# Nanobody design against Asl7359 protein from Nostocaceae

Target sequence: MNNTTKNTLSSEMSDEDWFNLGKSDAWAGKPKTPPEQDAQAASMYDLGYAEGEITHSPTQTPKAQQ

Starting nanobody, numbered sequentially along the chain: QVQLVESGGGLVQPGGSLRLSCAASGIILSRAVMGWYRQAPGKQRELVARSITKSLINYADSVKGRFTISRDNDKSTVYLQMNSLKPEDTAVYYCNIRYIDQETGRPADSWGQGTQVTVSS

This is the structural model for those sequences.
């Protein structure tokens, strides 16, 4: 899901949806791209992304931070 | 500054209950992941319960069905209700809040000083 699509969907997604999307983006190695117009959603996305950077997918050990 | 103050620990008999509180200041709770961790002597700190959102909550397997994490928006407080306590639950319990630092845009953690829970027959 790209940044433009995220901004379009912000009113339709829950906090849980945003957290899980951020985690999934991090697991996929995608750049961190929070929704731009919703501070609550952006916070949830960023927290999920950070968790994905640490936990990684179930089949991998998280990479070292830089 | 985010500051956390834990309370509610103590000595209790097996089968008893305690309610831990974590009063938070300097943070918007709806934009934070809140959790309780515990550490027994000589062991690593472990997750007990974590509230990512009001509906997305994780519990350690060893406490499922006995412990409940909750929030009170009016009091800026996070709780851990601990029921059916066992000697194995004896530990120092720490409140944690993970949030996005507004100045850096990066995740940050705040920790309380800890509250002792002792379950002894």
């Amino acid at each position: 899901m790209n940044n433009t699509t995220k901004n379009t969907l912000s009113s339709e997604m829950s906090d849980e949806d945003w957290f899980n999307l951020g985690k999934s983006d991090a697991w996929a190695g995608k750049p961190k791209t929070p929704p731009e117009q919703d501070a609550q959603a952006a916070s949830m996305y960023d927290l999920g992304y950070a968790e994905g950077e640490i936990t990684h997918s179930p089949t991998q050990t998280p990479k070292a931070q830089q | 500054q985010v500051q956390l103050v834990e309370s509610g620990g103590g000595l209790v008999q097996p089968g008893g209950s305690l309610r831990l509180s974590c009063a938070a200041s300097g943070i918007i709770l709806s934009r934070a992941v809140m959790g309780w961790y515990r550490q027994a002597p000589g062991k690593q700190r472990e997750l007990v319960a974590r509230s990512i959102t009001k509906s997305l909550i994780n519990y350690a397997d060893s406490v499922k069905g006995r412990f409940t994490i909750s929030r009170d928006n009016d009091k800026s407080t996070v709780y851990l209700q601990m029921n059916s306590l066992k000697p194995e639950d004896t530990a120092v319990y720490y409140c944690n809040i993970r949030y996005i630092d507004q100045e850096t845009g990066r995740p940050a953690d705040s920790w309380g000083q800890g509250t002792q829970v002792t379950v002894s027959s």

All structures and binding changes here are a computational model's predictions, not experimental observations.

## CDR1 and CDR2

The first design replaces S with N at position 30 and R with N at position 31, both in the binder's CDR1. Predicted binding is weaker than at the start. N30 keeps the backbone hydrogen bond to target Q40 but loses serine's additional one. N31 still lies against target S43, but it no longer reaches A39 or hydrogen bonds to Q40, which may contribute to the drop.

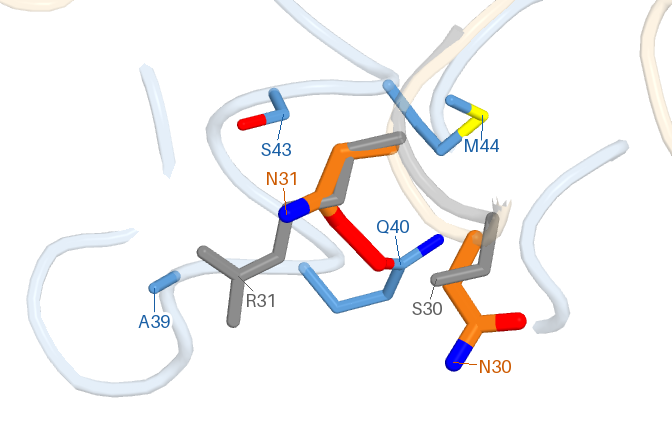
S to N at position 30 and R to N at position 31 near target A39, Q40 and S43, with old side chains gray, new ones orange and target residues blue. Dashes in these pictures mark polar contacts in a single prediction; a bond that most other predictions lack is treated as absent in the text.

In CDR2, the next design changes T to Y at position 53, S to H at position 55 and L to R at position 56. Computed binding goes down sharply. The original residues sit by the target's acidic D15 and E16, where larger side chains may not fit, but the model cannot place this design reliably enough to tell.

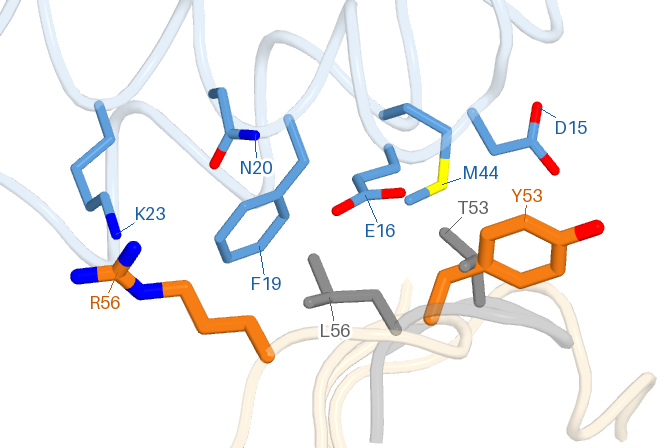
T to Y at position 53 and L to R at position 56, near target D15, E16 and F19.

## CDR3 and the target's Q40 to E51 stretch

With G to A at position 105 and A to V at position 108, predicted binding is stronger, and this design becomes the running best. A105 keeps glycine's backbone hydrogen bond to target K32, while position 108 has no lasting contact either way. The contacts do not explain the gain.

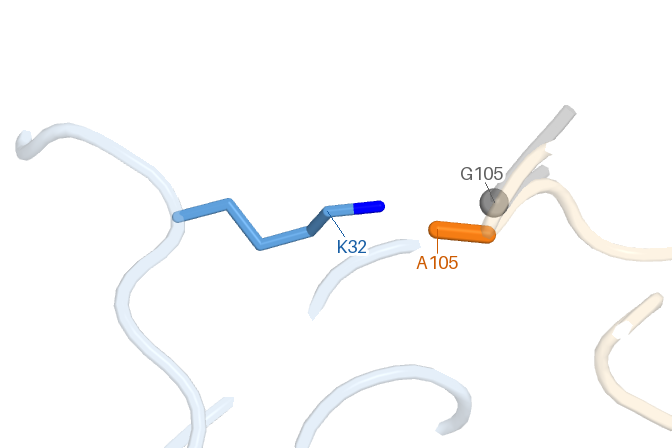
G to A at position 105, beside target K32.

Replacing S with Q at position 30, R with Q at position 31 and I with V at position 100 weakens predicted binding. Positions 30 and 31 each give up a hydrogen bond to target Q40, and Q31 loses touch with A39. The smaller V100 still meets target D46 and L47, but binder V33 comes away from L47, so both polar and nonpolar contacts thin out.

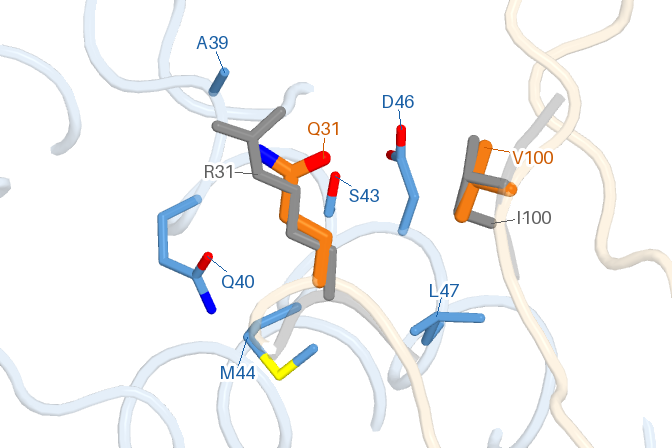
R to Q at position 31 and I to V at position 100, near target Q40, S43, D46 and L47.

Computed binding falls steeply for R to L at position 31, R to D at position 50 and I to L at position 100. No dependable binding geometry emerges. Binder R50 forms a salt bridge with target E51 in the running best, so an aspartate there plausibly trades attraction for repulsion.

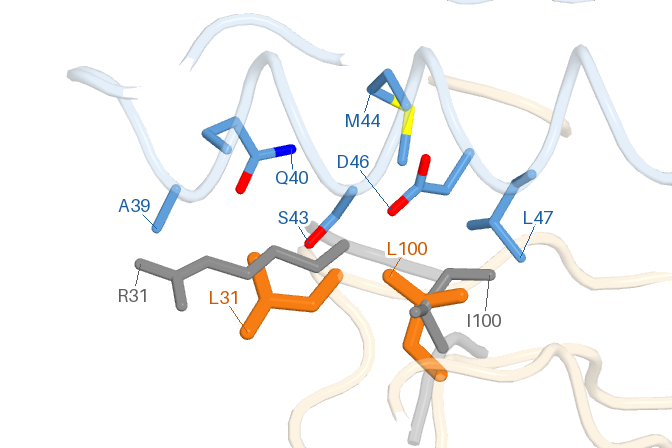
R to L at position 31 and I to L at position 100, near target Q40, S43, D46 and L47.

Another design combines R to L at position 31, T to R at position 53 and I to Q at position 100. Predicted binding is much weaker, again with uncertain placement. The replacements disturb three patches at once: target A39 to S43, D15 and E16, and D46 and L47. A polar glutamine may be a poor partner for L47, though its effect cannot be separated out.

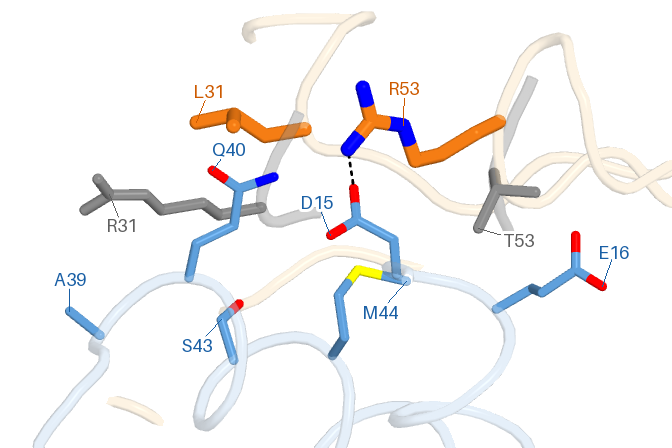
R to L at position 31 and T to R at position 53, near target D15, E16, Q40 and S43.

## Around target F19 and L47

Next come V to I at position 33, L to M at position 56 and A back to G at position 105. Computed binding goes up, making this the running best, with V108 retained. I33 adds target F19 to its contact with L47, and M56 reaches F19 while staying against E16. The longer nonpolar side chains probably cover the aromatic ring better. The backbone bond from position 105 to target K32 persists.

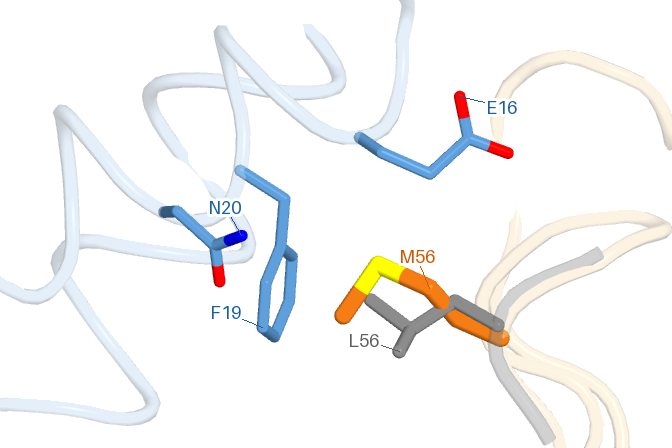
L to M at position 56, near target E16, F19 and N20.

Predicted binding is weaker after S to N at position 55 and P to F at position 107. N55 hydrogen bonds to target E16, as serine does in the running best. F107 adds target L47 to proline's contact with A50, but binder G105 loses its bond to K32. The bulky ring may shift CDR3.

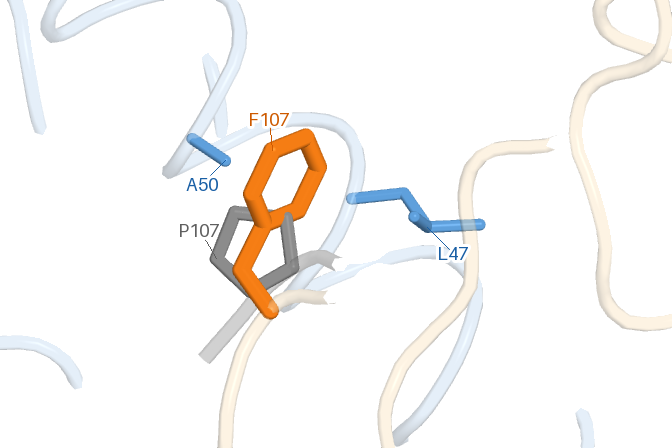
P to F at position 107, beside target L47 and A50.

When A changes to L at position 32 and P to E at position 107, computed binding goes down. Binder L32 loses alanine's faint contact with target L47, and the charged E107 only grazes the nonpolar L47 and A50. CDR1 also appears to rearrange: binder R31 gains a salt bridge to target D15 and contact with M44, but leaves A39, and both it and S30 lose a hydrogen bond to Q40.

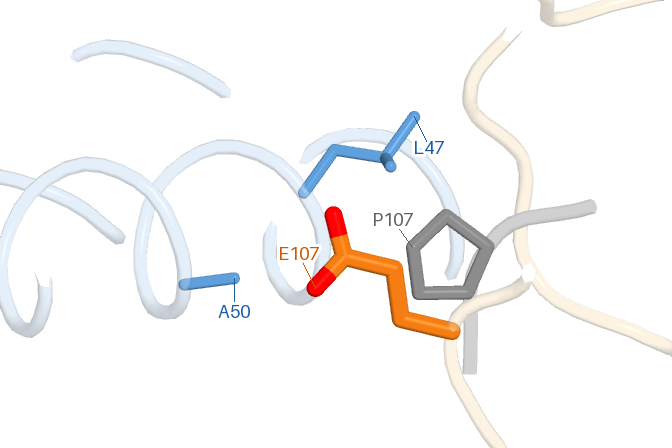
P to E at position 107, beside target L47 and A50.

## The target's E51 and A50

The following design makes three replacements: R to M at position 31, R to Y at position 50 and G to N at position 105. Its predicted binding is weaker. M31 preserves arginine's packing against target A39, Q40 and S43 but not its hydrogen bond, and N105 keeps the backbone bond to K32. Y50 makes no lasting contact, so the missing salt bridge to target E51 is a likely cost.

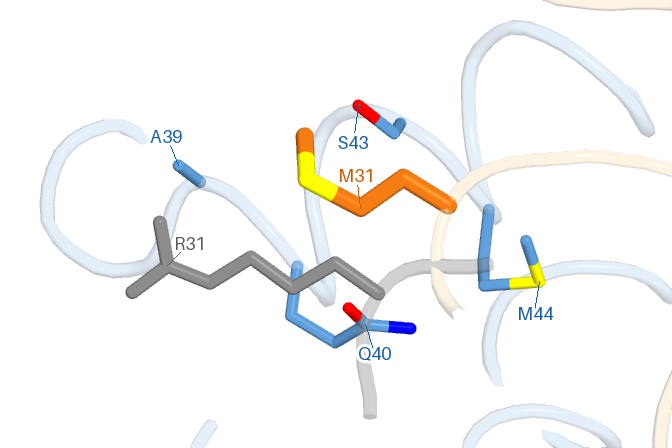
R to M at position 31, near target A39, Q40 and S43.

Changing M to V at position 34, Y to H at position 99 and P to A at position 107 strengthens predicted binding, and all three carry forward in the running best. Position 34 stays clear of the target, and H99 brushes target L47 as tyrosine does. A107 only skims L47 and A50, resting less firmly on A50 than proline. These contacts leave the improvement unexplained.

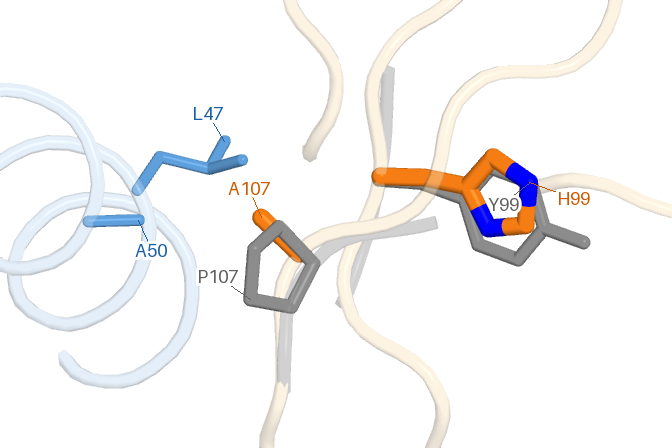
P to A at position 107 and Y to H at position 99, near target L47 and A50.

## The target's D15, E16 and S43

Computed binding drops with R to L at position 31, T to S at position 53 and I to L at position 100. L31 falls short of target A39. S53 keeps target D15 but loses the packing and hydrogen bond that T53 now makes with E16, suggesting that threonine's methyl group helps seat its hydroxyl. L100 adds target S43, while binder G105 loses its bond to K32.

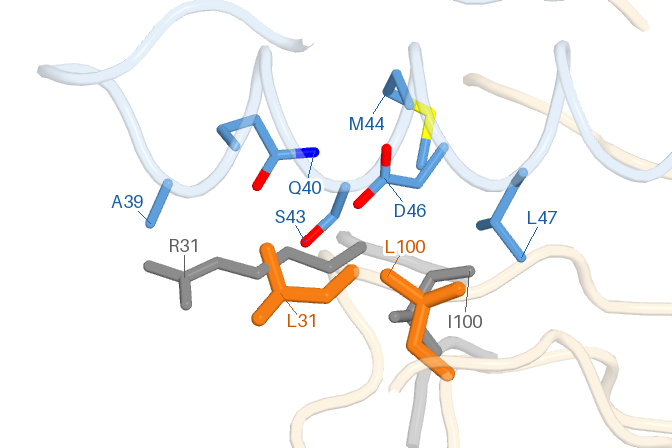
R to L at position 31 and I to L at position 100, near target A39, S43, D46 and L47.

Pairing R to W at position 50 with T to R at position 53 makes predicted binding far weaker. W50 offers nothing in place of the salt bridge to target E51. Despite its positive charge, R53 only rests against target D15, forming no salt bridge and losing E16. Binder R31 also slips off target A39.

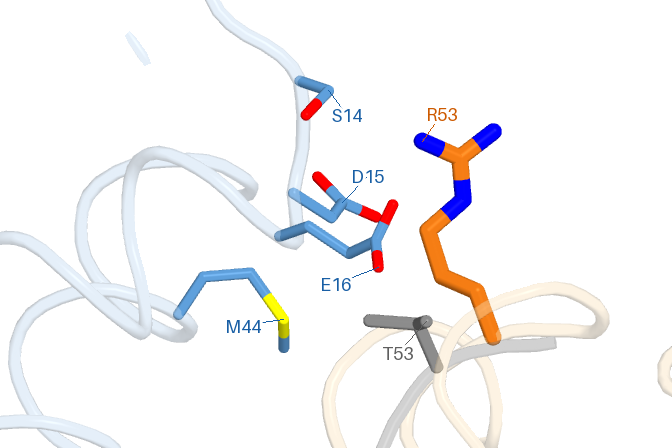
T to R at position 53, near target D15 and E16.

For R to N at position 31, I to L at position 52 and H to F at position 99, computed binding goes down a long way. The short N31 retains only target S43, losing A39 and Q40. L52 still meets target F19 and F99 still grazes L47. The visible loss is at position 31, though it may not account for so large a fall.

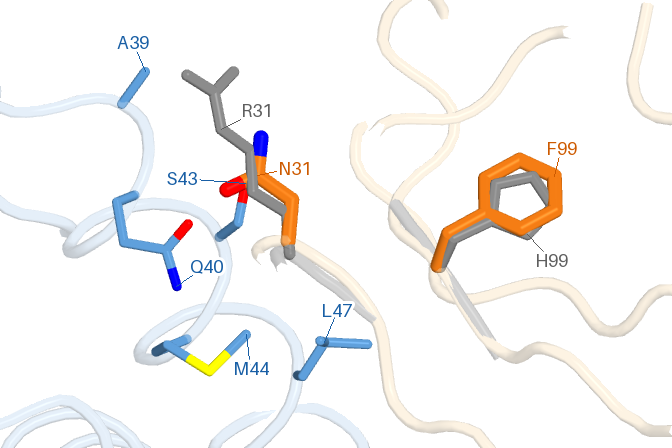
R to N at position 31 and H to F at position 99, near target Q40, S43 and L47.

## Side chains facing F19, E16 and Q40

With I to V at position 33 and S to F at position 55, predicted binding is essentially unchanged, and the running best stays. V33 only lightly touches target F19 and L47, while F55 swaps a hydrogen bond to E16 for packing against it. Either both replacements are tolerated or their effects cancel.

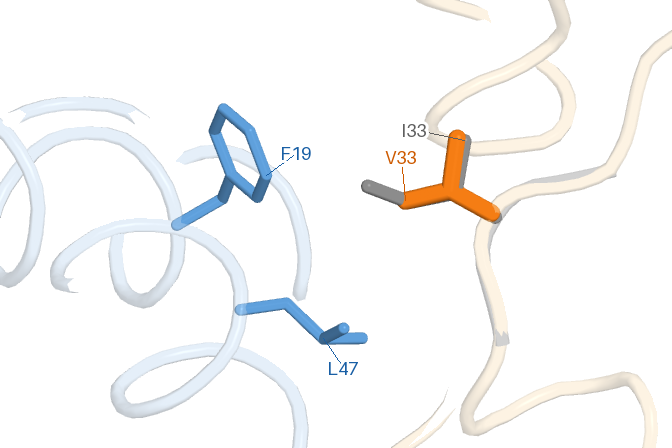
I to V at position 33, beside target F19 and L47.

A design with R to E at position 31, I to L at position 52 and G to R at position 105 has weaker predicted binding. E31 gains a hydrogen bond to target S43 but loses A39, and L52 stays on F19. R105 keeps the bond to target K32 and adds a salt bridge to D46. The new bonds appear not to offset other costs, perhaps including a negative charge brought to an acidic target.

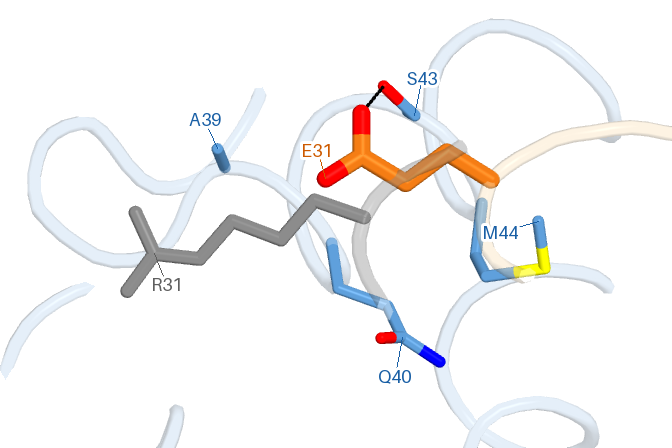
R to E at position 31, near target A39, Q40 and S43.

## The overall best design

The best design differs from the start by I33, V34, M56, H99, A107 and V108. Its predicted binding is much stronger, and its interface is modelled with confidence.

Final sequence: QVQLVESGGGLVQPGGSLRLSCAASGIILSRAIVGWYRQAPGKQRELVARSITKSMINYADSVKGRFTISRDNDKSTVYLQMNSLKPEDTAVYYCNIRHIDQETGRAVDSWGQGTQVTVSS

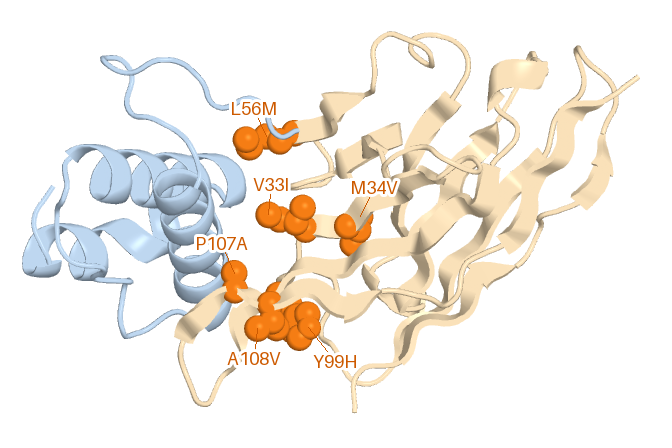
The final complex, with the target pale blue, the binder pale orange and side chains that differ from the start as orange spheres.

## What the target wants

The predictions favor a binder that combines nonpolar cover for target F19 and L47 with polar contacts around them. Binder I33, I52, M56 and I100 supply that cover, though valine at position 33 is tolerated alongside F55. Binder R50 provides a positive partner for target E51, and the compact T53 fits against D15 and hydrogen bonds to E16. In CDR1, the small hydroxyl side chain of S30 bonds to target Q40, and the long R31 spans A39 to S43. Position 105 binds target K32 through its backbone, which several side chains allow.

The predictions argue against replacing R31 or R50, enlarging position 53, or putting a bulky or acidic residue at position 107. Every design changes several residues, so these preferences are inferred from combinations, and an added contact does not by itself mean stronger predicted binding.